# Fitting a nanobody to the ribosomal silencing factor RsfS

The chemical problem at this site on RsfS was how to cover a broad patch of aromatic and aliphatic side chains while accommodating the polar groups around it. Burying greasy surface is generally favorable, but burying a charge or hydrogen-bonding group without a partner carries a cost.

Target sequence: MEVVEIAKIAQQALEDKMGEDIKVLDLKGISNIADYFVIASGNNVNHLRAMADEVEQKLFKVGVKLHHSEGYSVATWILLDFGNILVHLFNKEQREFYSLDHLWGDAKNV

Starting nanobody (VHH): QVQLQESGGGLVQAGGSLRLSCAASGSISSLAYMGWYRQAPGKQREFVAISLDGLTNYAGSVKGRFTISRDNAKNTVYLQMNSLEPEDTAVYYCNVFTPEGDYWGQGTQVTVSA

In silico complex, binder last:
Amino acid sequence: MEVVEIAKIAQQALEDKMGEDIKVLDLKGISNIADYFVIASGNNVNHLRAMADEVEQKLFKVGVKLHHSEGYSVATWILLDFGNILVHLFNKEQREFYSLDHLWGDAKNV
Amino acid sequence: QVQLQESGGGLVQAGGSLRLSCAASGSISSLAYMGWYRQAPGKQREFVAISLDGLTNYAGSVKGRFTISRDNAKNTVYLQMNSLEPEDTAVYYCNVFTPEGDYWGQGTQVTVSA
């Protein structure tokens, strides 16, 4: 399974949980952090956790295991590390306040 | 728990330069947003610069004059401020945003005289 296809499954999981402002960003040639970021906003702690759970569950069903996660308890920024793909789930207000979308302005949205 | 200590503020004449430092204590996620914000008297706190693992972004008013940099070994973020203008006068705040929390420093005063 291609890495971009895995990112698209994560995108669909976020859409199914009503994630907002969902982006799949190609970072190859821009950063060594990962090949793709999958980014979404949620309205509250329970929403962010539900999105994180759905992403992990859908990726597990296709043989993609979660390597590492951070921030599930605090849930203002939940980071899911799947290796070549990082999923970033932000509280909507924090994403807007920090202008995080502009940091990735040169990355292609796929 | 992360604690932030800013330094490097002061009084400088227009056209001058300052370098702000922000040292973080405690354990920080390897993937953290580190940045600078400022607040002038009577105004809202505003974005200045942000960094994540070598990626950077700047407010339009400071782009080309200010440079954010990061020393991960020291858990320190810097703001090099060149070509300072009186309108840059503000309290400058360091911010660290991680999956585990959102942390702010106490601020450092920068005053730019005409």

Every structure and binding outcome here came from a computational prediction, not a measurement. Residues are numbered sequentially along each chain, without an antibody numbering scheme. Each step altered the incumbent, meaning the best design so far, and was compared with it.

## The central face and the edge at target Y98

Step 1 paired A32→L with N95→M. Binder A32, in CDR1, grazed target W77, while N95, in CDR3, hydrogen-bonded to and packed against target Y98. When binding was evaluated, the pair was predicted to hurt it badly. No reliable pose emerged. Methionine cannot reproduce the amide's hydrogen bonding, but the bulkier leucine could also have been responsible.

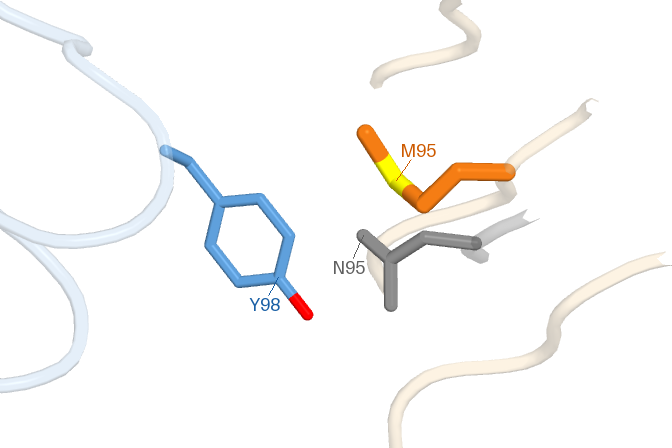
N95→M beside target Y98, with the old side chain gray, the new one orange and target residues blue. The close-ups each come from a single predicted structure, whose polar contacts are dashed; only those that persist from model to model count as bonds in the text.

Step 2 made two changes, I50→R in CDR2 and P99→R in CDR3. Binder I50 had rested on target L103, and P99 on target E70 and W77. The predicted outcome was a steep decline, again without a trustworthy pose. Long, charged side chains probably suited one or both of these nonpolar contacts poorly, even with a glutamate nearby.

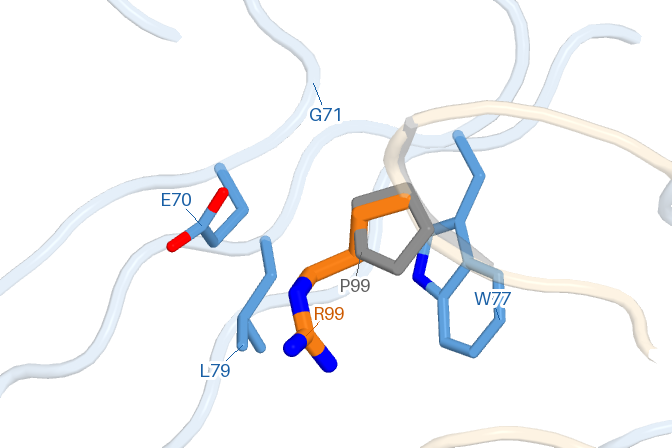
P99→R with target E70, G71, W77 and L79.

Step 3 tried D102→L in CDR3, where the aspartate hydrogen-bonded to and lay against target Y98. Given this substitution, the model expected diminished binding. Leucine kept the packing without the hydrogen bond, and binder L55 reached target S31, but binder F97 lost contact with Y98. That disturbance around the tyrosine may have mattered more than the missing bond itself.

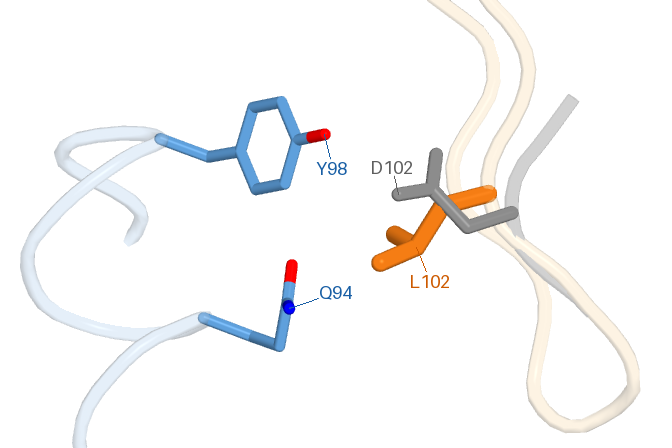
D102→L with target Q94 and Y98.

Step 4 combined Y33→P in CDR1 with L55→F in CDR2. Binder Y33 sat against target W77, F90, L100 and L103, whereas L55 only brushed target I30 and L103. Predicted binding went sharply downward, and the complex could not be placed with confidence. Proline was the likelier culprit, since it removed a central ring and constrained the backbone, though it was not tested alone.

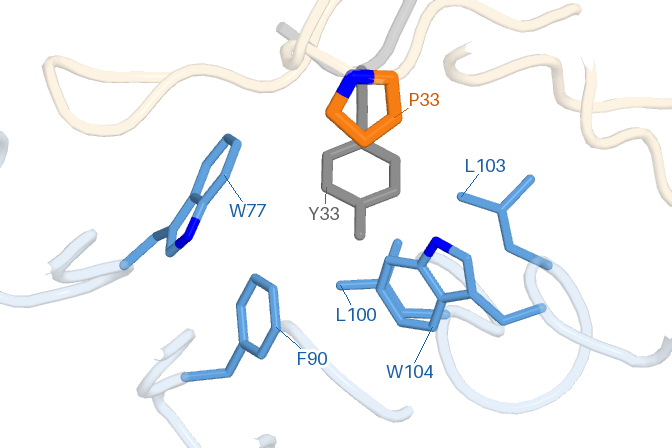
Y33→P with target W77, F90, L100, L103 and W104.

Step 5 was N95→S alone, replacing the binder's hydrogen-bonding and packing partner for target Y98. Should the binder carry this serine, the prediction ran, its affinity would fall a long way. No dependable pose remained. Serine is polar too, so its shorter reach offered a plausible explanation. The starting design was still the incumbent.

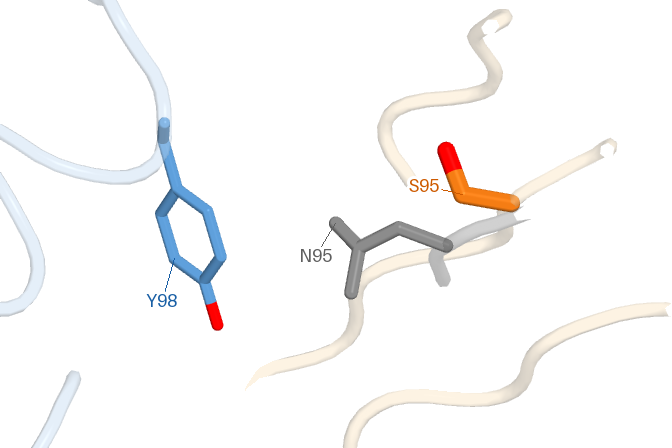
N95→S beside target Y98.

## The hydrophobic patch and its borders

Step 6 brought Y33→F together with N57→D in CDR2. Binder Y33 covered target W77, F90, L100 and L103, and N57 touched target H102 and L103. On evaluation, the pair helped predicted binding and became the incumbent. F33 kept the tyrosine's partners and added target W104, while D57 touched only H102. Shedding a hydroxyl in such greasy surroundings could explain the gain, but neither substitution was isolated.

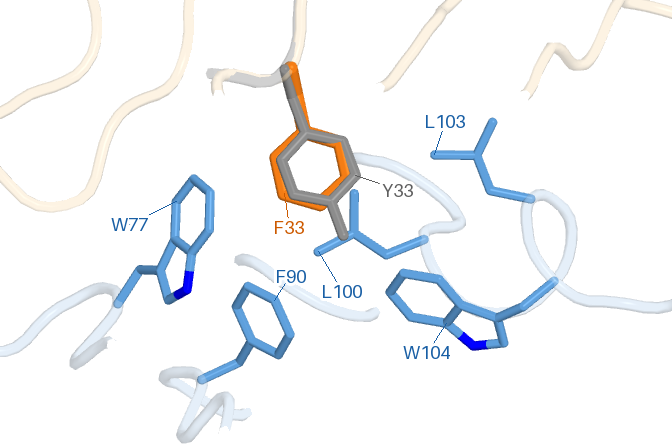
Y33→F with target W77, F90, L100, L103 and W104.

Step 7 changed CDR2 with L52→F and D57→R. In the incumbent, binder L52 leaned on target F37, and D57 on target H102. The computed outcome was an improvement, and both substitutions were carried forward. F52 spread across target I33, F37, W77, L103 and W104, while R57 kept H102 and hydrogen-bonded to the backbone of target Y98. Binder D53 gained a hydrogen bond to target S31, although binder L31 slipped off W77. Fuller coverage of the patch seemed a reasonable explanation, with the credit undivided.

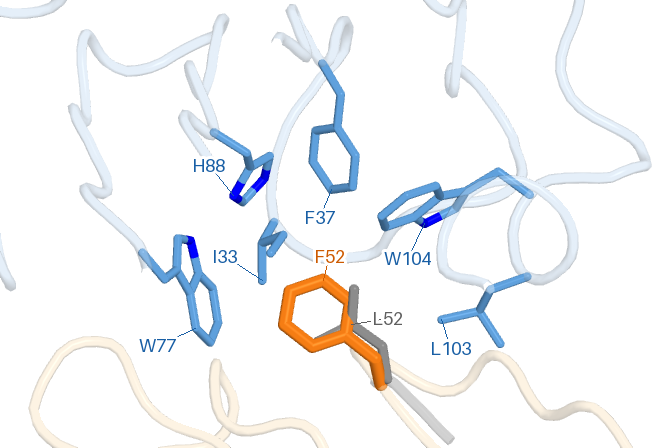
L52→F with target I33, F37, W77, H88, L103 and W104.

Step 8 introduced F33→E and D102→I. Binder F33 lay among target W77, F90, L100, L103 and W104, and D102 hydrogen-bonded to target Y98. Given both, the model expected greatly diminished binding. E33 touched only Y98, I102 rested on target Q94, and binder R57 lost its hydrogen bond. A carboxylate probably could not stand in for a ring amid nonpolar side chains.

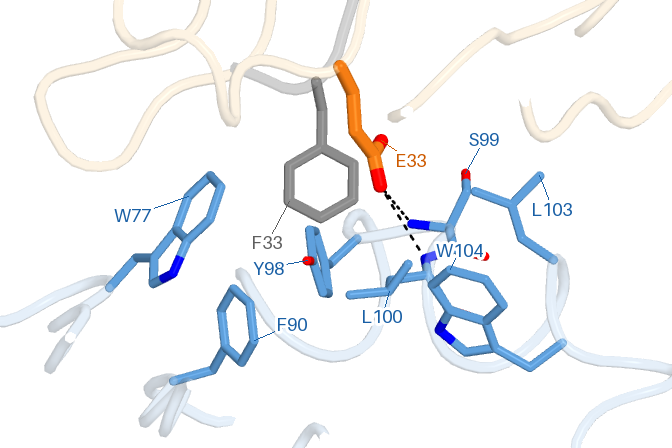
F33→E with target W77, F90, Y98, L100, L103 and W104.

Step 9 coupled D53→L in CDR2 with D102→I. Binder D53 hydrogen-bonded to target S31 and the N32 backbone and packed against S31 and I33, while D102 bonded to target Y98. Overall, predicted binding moved neither up nor down, so the incumbent stayed. L53 shifted to target F37, I102 met target Q94, and binder F52 lost target I33 and W77. New packing may have offset the losses. Isoleucine's tolerance here also pointed toward E33 as the problem in step 8.

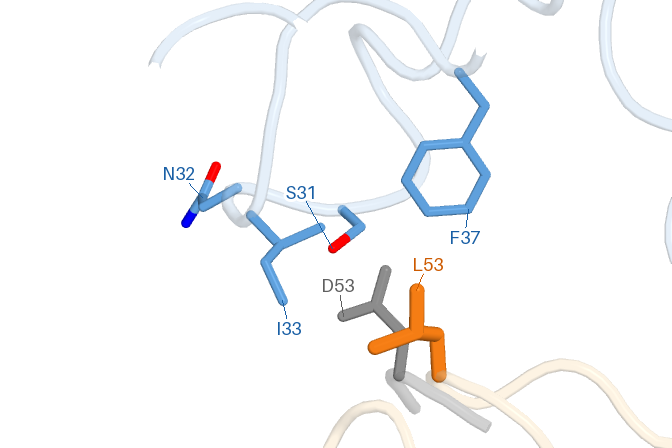
D53→L with target S31, N32, I33 and F37.

## The polar contacts along the target helix

Step 10 tested D102→E, lengthening the binder acid that hydrogen-bonded to target Y98. With this glutamate, affinity was predicted to hold steady. E102 bonded to both target Q94 and Y98 and packed on the tyrosine. Hydrogen bonds at an exposed edge compete with water, which may be why the addition brought no clear benefit.

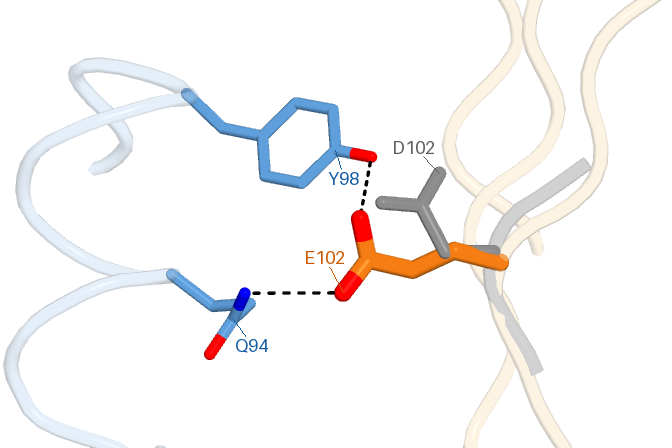
D102→E with target Q94 and Y98.

Step 11 joined R57→Y to D102→E. Binder R57 touched target H102 and bonded to the backbone of target Y98, whose side chain was the partner of D102. The evaluation predicted that the pair neither helped nor hurt binding. Y57 gave up the backbone bond and lay against target H102 and L103, while E102 engaged Q94 and Y98. Arginine's bond thus appeared replaceable by packing, and neither substitution was kept.

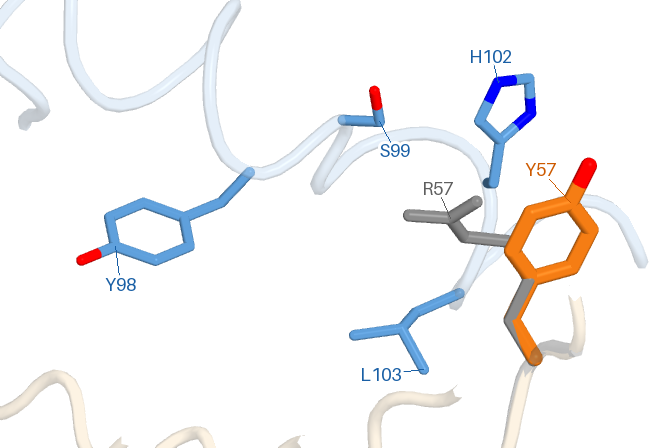
R57→Y with target Y98, S99, H102 and L103.

## CDR1 and the surrounding contacts

Step 12 made one change, I28→S, at a CDR1 position with no persistent target contact. The predicted outcome was an improvement, and this became the incumbent. Serine made no lasting contact either. Elsewhere, binder D102 gained packing against target Y98, and binder E100 lost its hydrogen bond to the backbone of target G71. These contacts did not explain the gain, though an effect on loop shape was possible.

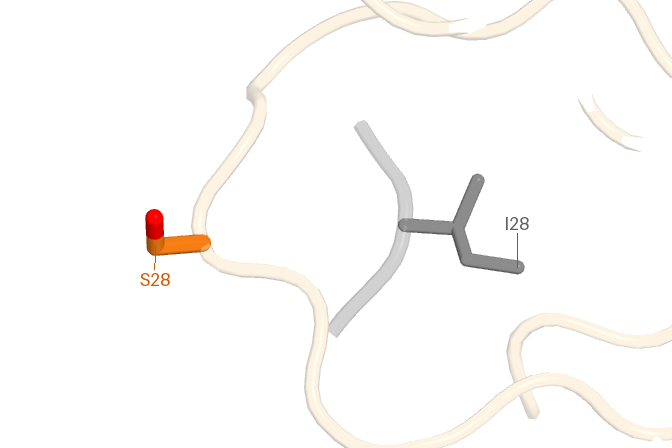
I28→S with the old binder laid onto the new pose and no target residue close enough to draw.

Step 13 tried F33→S with D102→Y. Binder F33 contacted target W77, F90, L100, L103 and W104, while D102 bonded to and rested on target Y98. For this pair, the model expected much weaker binding. S33 had no lasting target contact, Y102 lay against target Q94 and Y98, and binder D53 and L55 both lost interactions. Serine likely left the center unfilled, although the tyrosine's share was unknown.

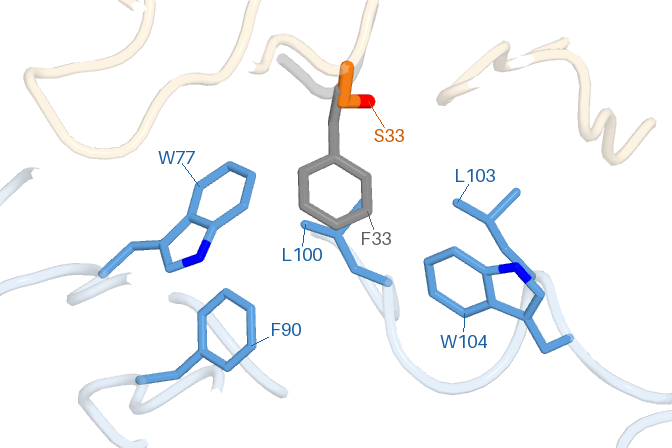
F33→S with target W77, F90, L100, L103 and W104.

Step 14 paired A32→Y with D53→N. Binder A32 skimmed target W77, and D53 held target S31, I33 and the N32 backbone. The direction of predicted binding was downward. Y32 still only skimmed W77, while N53 kept I33 and the S31 hydrogen bond but lost the backbone bond. Since step 9 had tolerated losing both bonds, poorly accommodated bulk at binder position 32 was a possible cause.

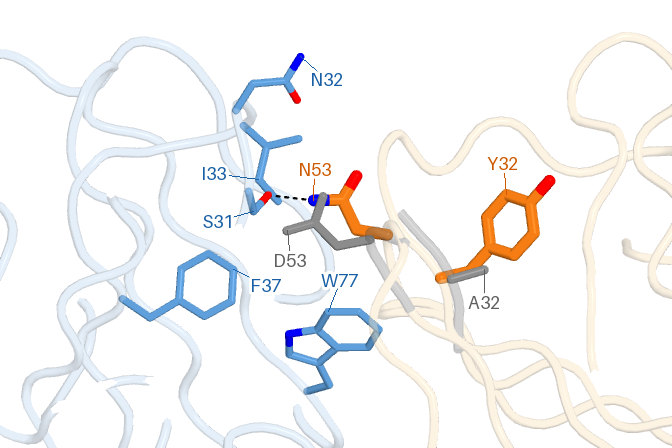
D53→N and A32→Y with target S31, N32, I33, F37 and W77.

Step 15 was L31→D in CDR1, where the leucine nestled against target I33, W77 and L79. Should the binder carry this aspartate, its affinity was expected to fall. D31 retained only the L79 packing and sat close to target E70. Lost hydrophobic contact and repulsion between the acids probably both contributed.

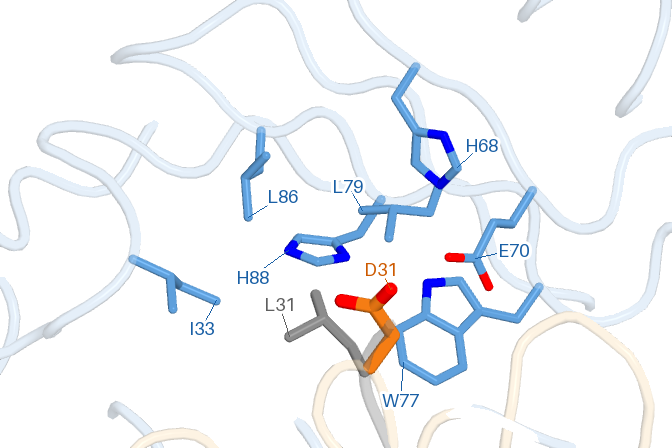
L31→D with target I33, E70, W77 and L79.

## Target Y98 and the strand and loop residues

Step 16 tested N95→H, replacing the binder amide that bonded to and packed against target Y98. When evaluated, the substitution hurt predicted binding. Histidine preserved both interactions, so the contacts alone did not account for the loss. Alongside the serine result, this suggested that asparagine's particular size and geometry mattered.

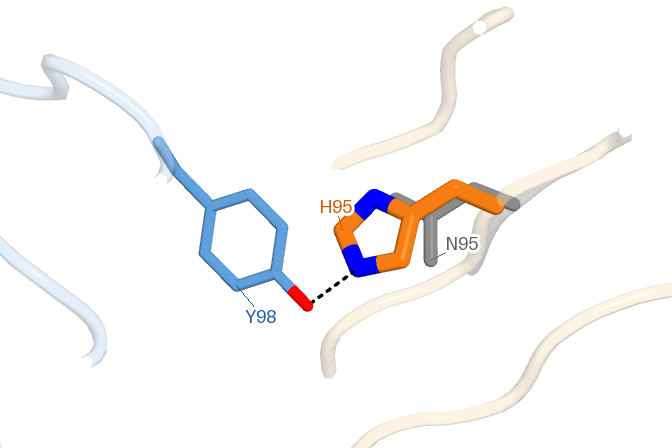
N95→H beside target Y98.

Step 17 made the changes L31→F and D102→G. Binder L31 touched target I33, W77 and L79, and D102 bonded to and lay against target Y98. The computed outcome was essentially no change. F31 kept the leucine's partners and added target E70, while G102 hardly reached Y98. Either the effects canceled or both positions had some latitude, and the D102 hydrogen bond again looked dispensable.

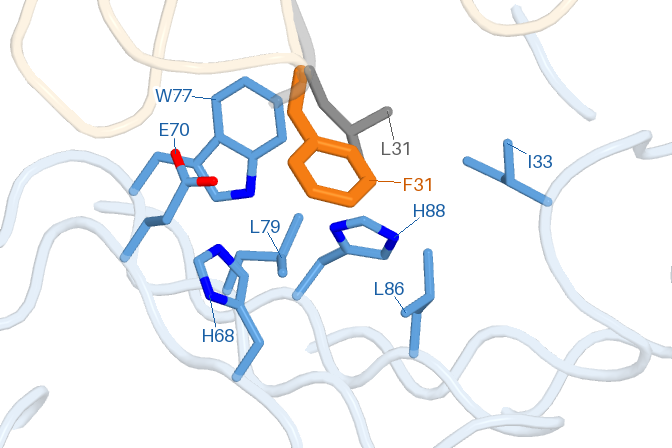
L31→F with target I33, E70, W77 and L79.

Step 18 tried L31→V, shortening the binder side chain that met target I33, W77 and L79. Given valine, the model expected roughly unaltered binding. V31 lost I33 but held W77 and L79. With the aspartate and phenylalanine results, this implied that nonpolar character mattered more here than exact size.

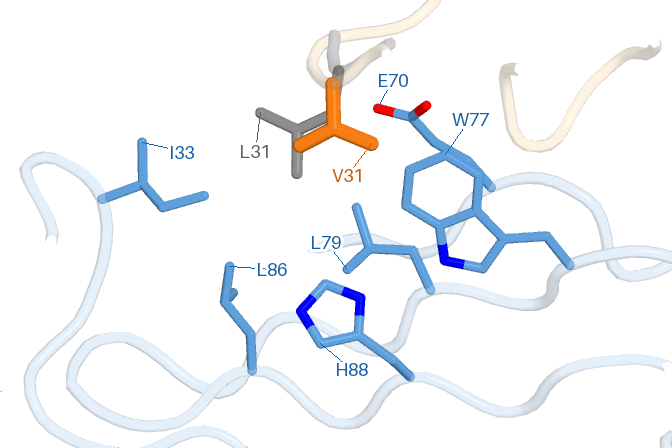
L31→V with target I33, E70, W77 and L79.

Step 19 combined S30→I in CDR1 with L55→F. Binder S30 hydrogen-bonded to target E70 through both backbone and side chain, and L55 rested on target I30, L103 and W104. Predicted binding stayed about level, and the incumbent stood. The new isoleucine kept the backbone bond and touched target L79, while F55 retained the leucine's partners. Packing may have compensated for the lost hydroxyl, and tolerance of F55 strengthened the case against proline in step 4.

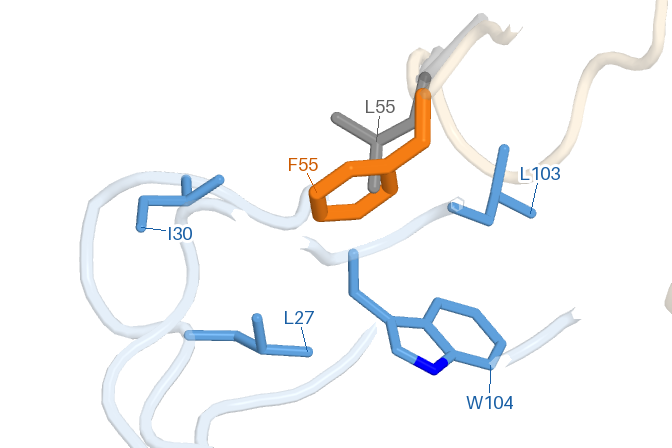
L55→F with target L27, I30, L103 and W104.

## What the site wanted

The best design came from step 12 and carried I28→S, Y33→F, L52→F and N57→R, the last by way of aspartate. Its interface was modeled with confidence, and its predicted binding was far better than that of the starting design.

Final nanobody: QVQLQESGGGLVQAGGSLRLSCAASGSSSSLAFMGWYRQAPGKQREFVAISFDGLTRYAGSVKGRFTISRDNAKNTVYLQMNSLEPEDTAVYYCNVFTPEGDYWGQGTQVTVSA

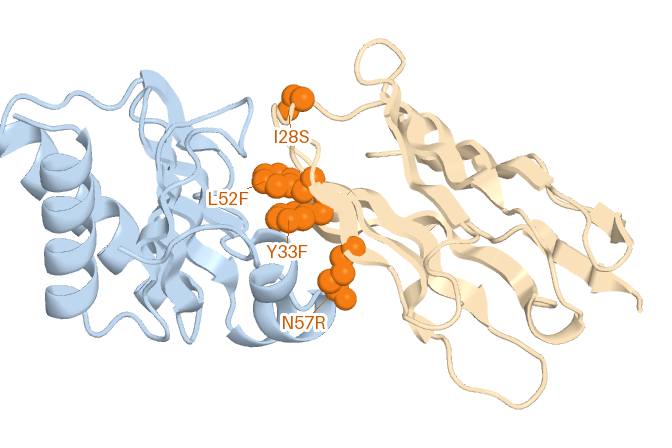
The final complex, with the target pale blue, the binder pale orange and side chains that differ from the start as orange spheres.

The predictions favored an aromatic center. Binder F33 and F52 together covered target I33, F37, W77, F90, L100, L103 and W104, although each arrived with a second substitution. Binder F97, never varied, also lay against W77 and F90. Around that center, the predictions favored a nonpolar side chain at binder position 31, leucine or phenylalanine at 55, and specifically asparagine at 95, facing target Y98.

The rim looked more permissive. Binder position 57 accepted arginine or tyrosine, and 102 accepted aspartate or glutamate, though leucine there lowered predicted binding. The side-chain hydrogen bonds from binder positions 30, 53 and 102 could each be lost in some combination without a net cost. Serine was favored over isoleucine at 28 for reasons the contacts did not reveal.

The predictions argued against an acid at binder position 31 near target E70, and against the replacements tried for N95. On evidence from paired substitutions only, they also discouraged giving up the ring at 33, adding bulk at 32, and placing arginines at 50 and 99 together.